Client: The target is mRNA interferase: MIENIVRGEIYIADLDPCIGSEQGGIRPVVIIQNNTGNRFSTTTIVAPITTKLGKAYLPTHLVINKRTGIYKKSMILLEQIRIIDKSRLLEKLSILEDQEIDLMDRSLRISVGLN

The starting nanobody is: QVQLQESGGGLVQAGGSLTLSCAVSGLTLSYYDMGWFRQAPGKEREFVAAIIGKTGSTYYTDSVKGRFTISRDNAKNTVFLQMNSLKPEDTAVYYCAADYSRSVATPLKEEDVLYWGQGTQVTVSS

All structures here, and all verdicts on whether binding rises, falls or holds, are computed rather than measured.

Numbering each chain sequentially, the first candidate carries the binder mutations Tyr31Val, Tyr100His and Leu114Tyr. How does it fare?

Consultant: It is a far poorer predicted binder, so the starting design remains the parent sequence, the one we build on. In the parent, Tyr31 in CDR1 rests against the target's Ile12, Leu90 and Glu91. In CDR3, Tyr100 lies against target Ile12 and Pro28, and Leu114 against target Lys72. The candidate cannot be placed reliably on the target. Losing tyrosines from a largely hydrophobic strand surface is a plausible cause, but no single mutation can be blamed.

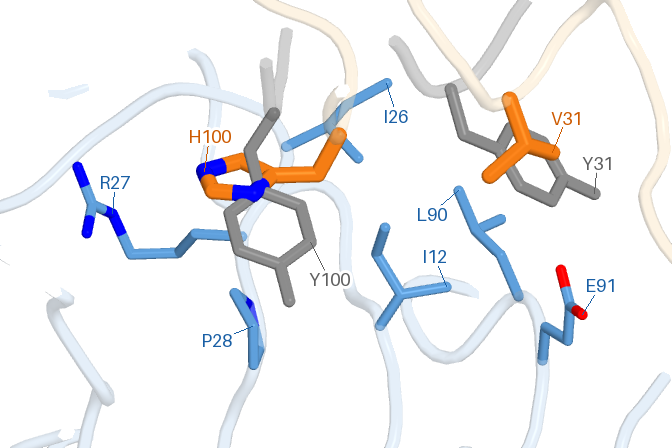
Tyr31Val and Tyr100His near target Ile12, Pro28, Leu90 and Glu91, with old side chains gray, new ones orange and target residues blue. These views use one predicted model apiece and draw its polar contacts as dashes; a bond that most other predictions lack is treated as absent in the text.

Client: What about Val113Ile, in the binder's CDR3?

Consultant: Predicted binding is about the same, and the parent sequence stays. Valine and isoleucine both make a backbone hydrogen bond to target Lys72. A bond from the main chain presumably depends little on an extra carbon in the side chain.

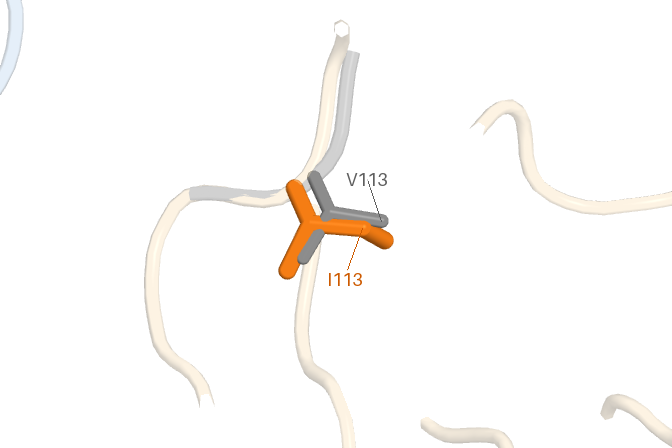
Val113Ile in the binder, with no target residue near enough to draw.

Client: And Ser30Ile, Tyr31Asn and Ser103His together?

Consultant: That gives a much poorer predicted binder, which is set aside. In the parent, Ser30 in CDR1 only grazes target Ile26, Tyr31 covers the patch around target Ile12 and Leu90, and Ser103 in CDR3 hydrogen-bonds to target Asp16. No dependable complex emerges, so the new contacts are unknown. A small, polar asparagine seems a poor substitute for the ring at 31, though the other mutations may contribute.

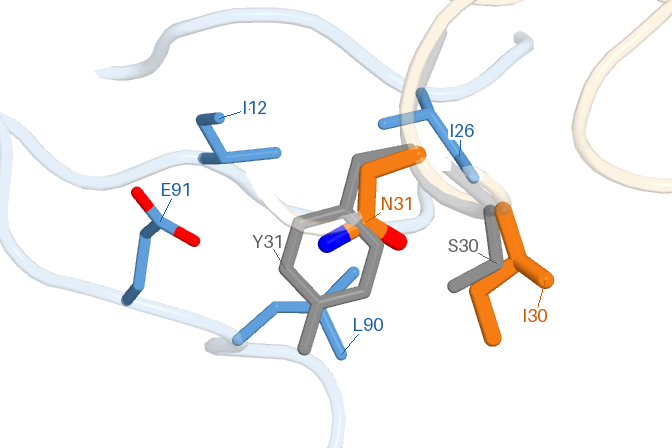
Tyr31Asn and Ser30Ile beside target Ile12, Ile26, Leu90 and Glu91.

Client: What does Tyr31Gly do alone?

Consultant: It makes a far poorer predicted binder, so Tyr31 stays. Glycine leaves no side chain to meet target Ile12, Leu90 and Glu91, and the binding mode becomes uncertain. This isolates position 31: the tyrosine probably anchors CDR1 by burying that surface, although glycine may also loosen the loop.

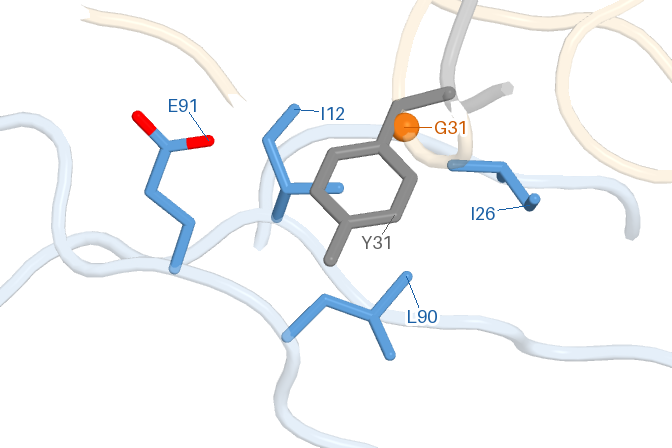
Tyr31Gly facing target Ile12, Ile26, Leu90 and Glu91.

Client: Suppose CDR3 takes Tyr100Met, Ser101Tyr and Tyr115Asn.

Consultant: The result is a much poorer predicted binder, and the parent sequence is unchanged. There, Tyr100 sits against target Ile12 and Pro28, and Tyr115 against target Tyr71. Binder Ser101 nestles against target Ile26, their backbones joined by a hydrogen bond. The candidate has no trustworthy placement. A bulky ring at 101 might obstruct that close approach, but the mutations' effects cannot be separated here.

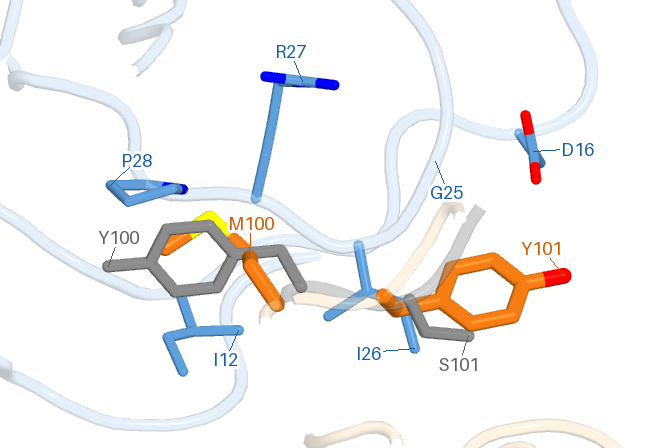
Tyr100Met and Ser101Tyr among target Ile12, Asp16, Ile26 and Pro28.

Client: How does Tyr115Asn do by itself?

Consultant: It is a better predicted binder and becomes the parent sequence. Where the tyrosine leans on target Tyr71, the asparagine only brushes it, so the contacts do not explain the gain. Evidently an aromatic ring is unnecessary here, which suggests that the previous candidate's trouble involves position 100, 101 or both.

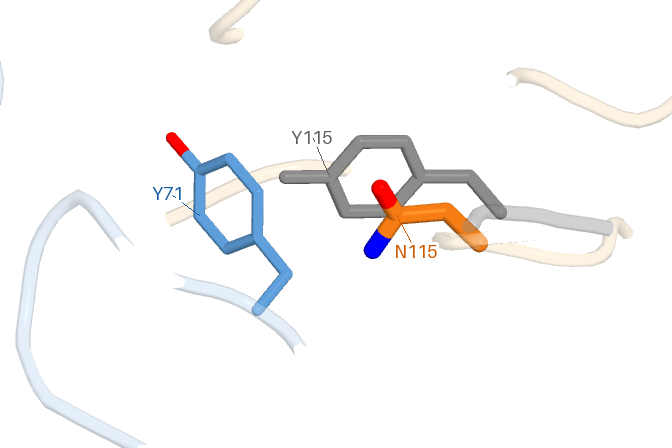
Tyr115Asn next to target Tyr71.

Client: On that parent, what comes of Ile52Asn in CDR2 with Val104Thr and Ala105Asp in CDR3?

Consultant: A better predicted binder, and all three join Asn115 in the parent sequence. None of these positions holds a steady contact with the target, before or after. Elsewhere, binder Tyr100 gains a hydrogen bond to the backbone of target Gly69, binder Ser103 gains one to the backbone of target Gly25, and binder Leu114 reaches target Tyr71. The salt bridge from binder Lys54 to target Asp16 is lost. The more polar side chains may help indirectly by changing how the loops sit, but the credit belongs to the group.

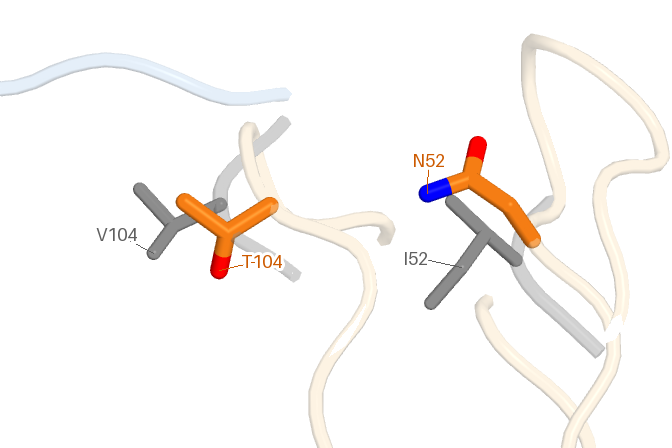
Ile52Asn and Val104Thr, with no target residue within drawing range.

Client: What happens with Val113Pro?

Consultant: The candidate is a comparable predicted binder, and valine is retained. In this parent Val113 only skims target Lys72, as does the proline. Binder Leu27 and Leu114 lose contact with target Tyr71, and Tyr100 loses its bond to target Gly69, at no evident cost. As with isoleucine, the side chain at 113 seems to matter little.

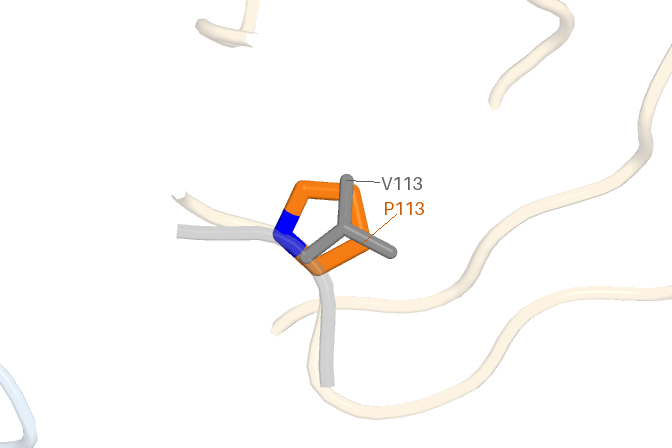
Val113Pro, with no target residue close enough to appear.

Client: And its CDR3 neighbor, with Leu114Asp?

Consultant: That one is a poorer predicted binder and is dropped. Leucine lies across target Tyr71 and Lys72, whereas aspartate touches and hydrogen-bonds to target Thr51. Binder Tyr31 gains a hydrogen bond to target Glu91, and binder Asp112 settles against target Lys52. However, the binder's Leu27, Tyr32 and Tyr100 lose their respective contacts with target Tyr71, Ile12 and Gly69. The new interactions apparently cannot replace a nonpolar side chain suited to an aromatic ring and a lysine's hydrocarbon stem.

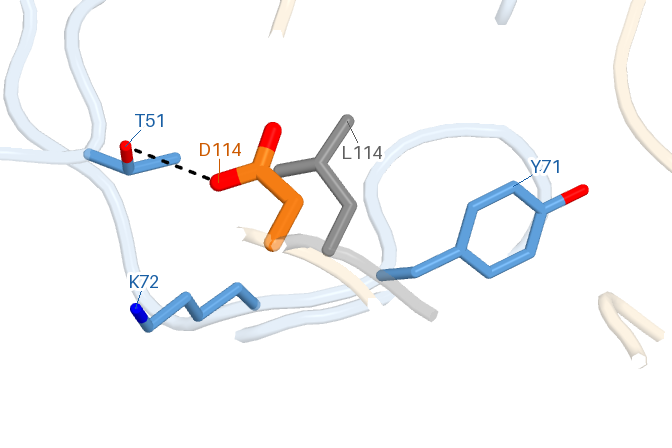
Leu114Asp with target Thr51, Tyr71 and Lys72.

Client: How about Asp112Glu, also in CDR3?

Consultant: Predicted binding holds roughly level, and the parent sequence keeps Asp112. Aspartate forms a salt bridge with target Lys52, while the longer glutamate rests against that lysine without one. That particular bridge therefore looks dispensable, at least while a negative charge stays nearby.

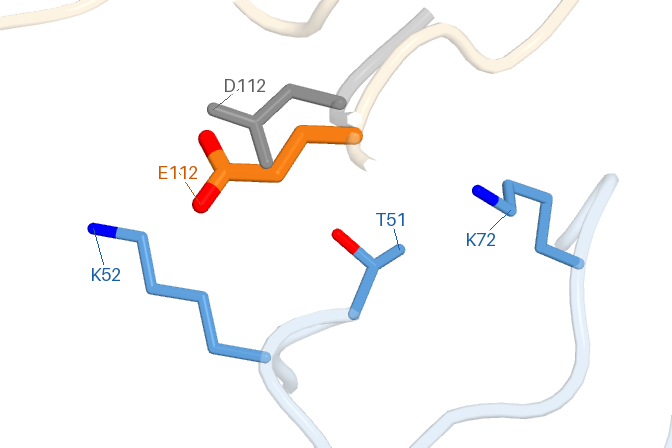
Asp112Glu near target Thr51, Lys52 and Lys72.

Client: What is the verdict on Ser101Leu?

Consultant: It is a far poorer predicted binder, so serine stays. Ser101 pairs backbone to backbone with target Ile26, and with leucine no convincing bound arrangement is found. Main-chain pairing needs a close approach, so I infer that there is little room here. That also fits the earlier candidate containing Ser101Tyr.

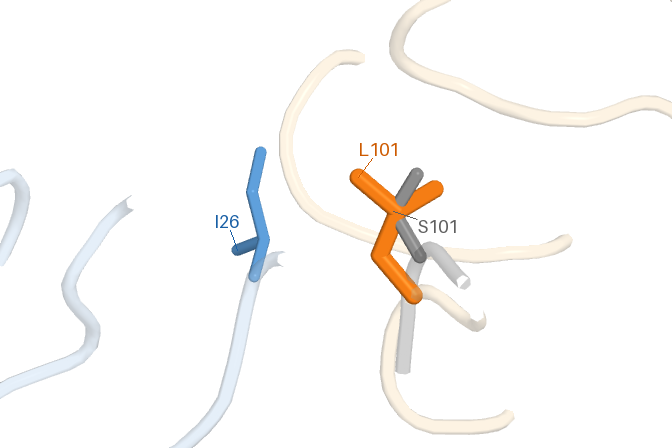
Ser101Leu alongside target Ile26.

Client: Take Tyr31Arg, Tyr100Phe and Asn115Tyr together. What follows?

Consultant: A much poorer predicted binder, and none of them is kept. Arg31 forms a salt bridge with target Glu91 but gives up the tyrosine's hold on target Ile12 and Leu90. Phe100 still meets target Ile12 and Pro28, but loses target Arg27 and, lacking a hydroxyl, the bond to Gly69. Tyr115 lies against target Tyr71, as Asn115 does in this parent. Binder Lys54 regains its bridge to target Asp16, while binder Val2 and Leu27 leave target Tyr71 and binder Tyr32 leaves target Ile12. Added charge pairs seem not to make up for lost hydrophobic contact, though the candidate also undoes a favorable mutation at 115, and the blame cannot be divided.

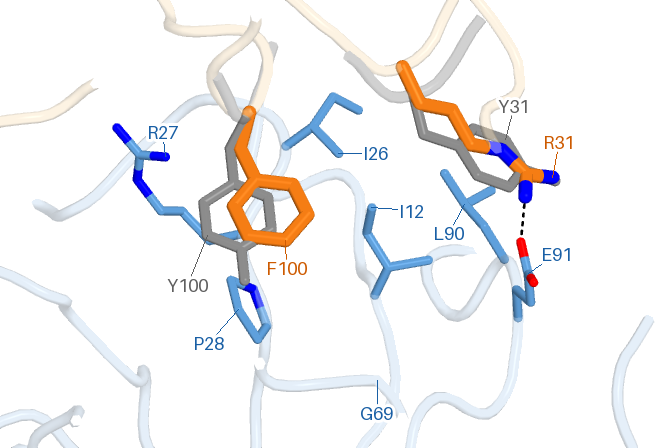
Tyr100Phe and Tyr31Arg with target Ile12, Arg27, Pro28, Gly69, Leu90 and Glu91.

Client: Where does Asp112Trp land?

Consultant: It is a poorer predicted binder than the parent sequence, which stands. Tryptophan lies against target Lys52 in place of the salt bridge, and binder Leu114 slips off target Tyr71. Since glutamate also lacks the bridge and is tolerated, the likelier problem is the ring's bulk or the missing negative charge.

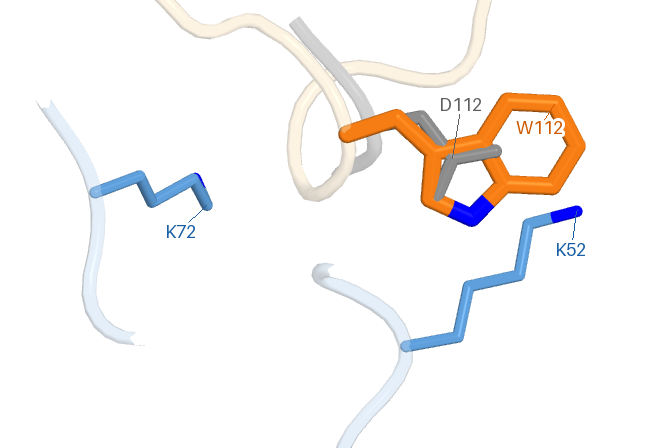
Asp112Trp beside target Lys52 and Lys72.

Client: What about Ser103Arg, Leu114Val and Asn115Met, all in CDR3?

Consultant: Together they make a poorer predicted binder and are not carried forward. Ser103 hydrogen-bonds to target Asp16 and the backbone of Gly25, while arginine finds no lasting partner despite the nearby acid. Val114 keeps target Lys72 but loses Tyr71, which Met115 still touches. Binder Tyr100 also loses its bond to target Gly69. Any of these losses could contribute.

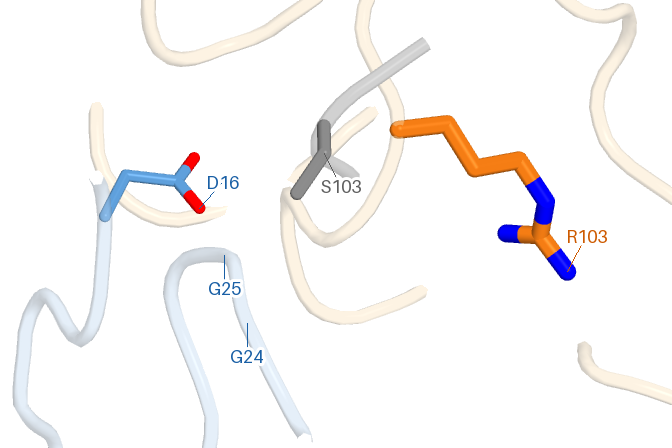
Ser103Arg near target Asp16, Gly24 and Gly25.

Client: And Leu114Val on its own?

Consultant: This too is a poorer predicted binder, so leucine remains. The shorter valine touches target Lys72 but not Tyr71, and could account for some of the previous result. Together with aspartate, it suggests that leucine's length and nonpolar character both matter. The Tyr71 contact may not be the whole reason, since Val113Pro loses it without penalty.

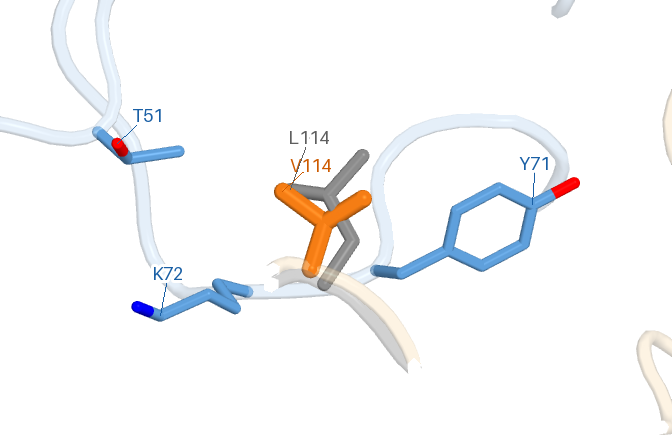
Leu114Val facing target Thr51, Tyr71 and Lys72.

Client: Which design comes out best overall?

Consultant: The one carrying Ile52Asn, Val104Thr, Ala105Asp and Tyr115Asn. It is a far better predicted binder than the starting nanobody, and its interface is modelled with confidence.

Its sequence is: QVQLQESGGGLVQAGGSLTLSCAVSGLTLSYYDMGWFRQAPGKEREFVAAINGKTGSTYYTDSVKGRFTISRDNAKNTVFLQMNSLKPEDTAVYYCAADYSRSTDTPLKEEDVLNWGQGTQVTVSS

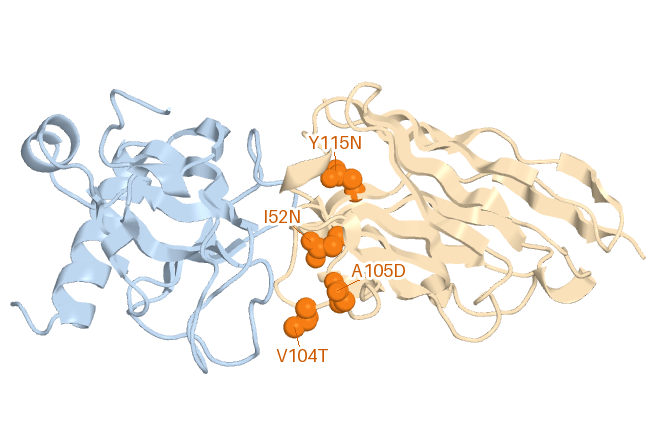
The whole final complex, with the target pale blue, the binder pale orange and side chains that differ from the start as orange spheres.

Client: So what does this target want from a binder?

Consultant: The predictions favor aromatic cover over the target's Ile12, Pro28 and Leu90, supplied by binder Tyr31, Tyr32 and Tyr100. The case is clearest for Tyr31, since Tyr100 changes only alongside other mutations and Tyr32 is untested. They also favor a small serine at 101 for backbone pairing with target Ile26, and leucine at 114 across target Tyr71 and Lys72.

Around that core, the modelled polar contacts join binder Thr28 to target Glu91, Lys54 to target Asp14, Ser103 to target Asp16 and Gly25, and the Glu111 backbone to target Lys72. Either acidic residue suits position 112, opposite target Lys52. Asparagine is preferred to tyrosine at 115, the polar set of Asn52, Thr104 and Asp105 is favored as a group, and 113 tolerates isoleucine or proline.

The predictions argue against removing the ring at 31, putting bulky residues at 101 or 112, and shortening or charging the side chain at 114. A new salt bridge or hydrogen bond is not expected to help if it costs the hydrophobic contacts.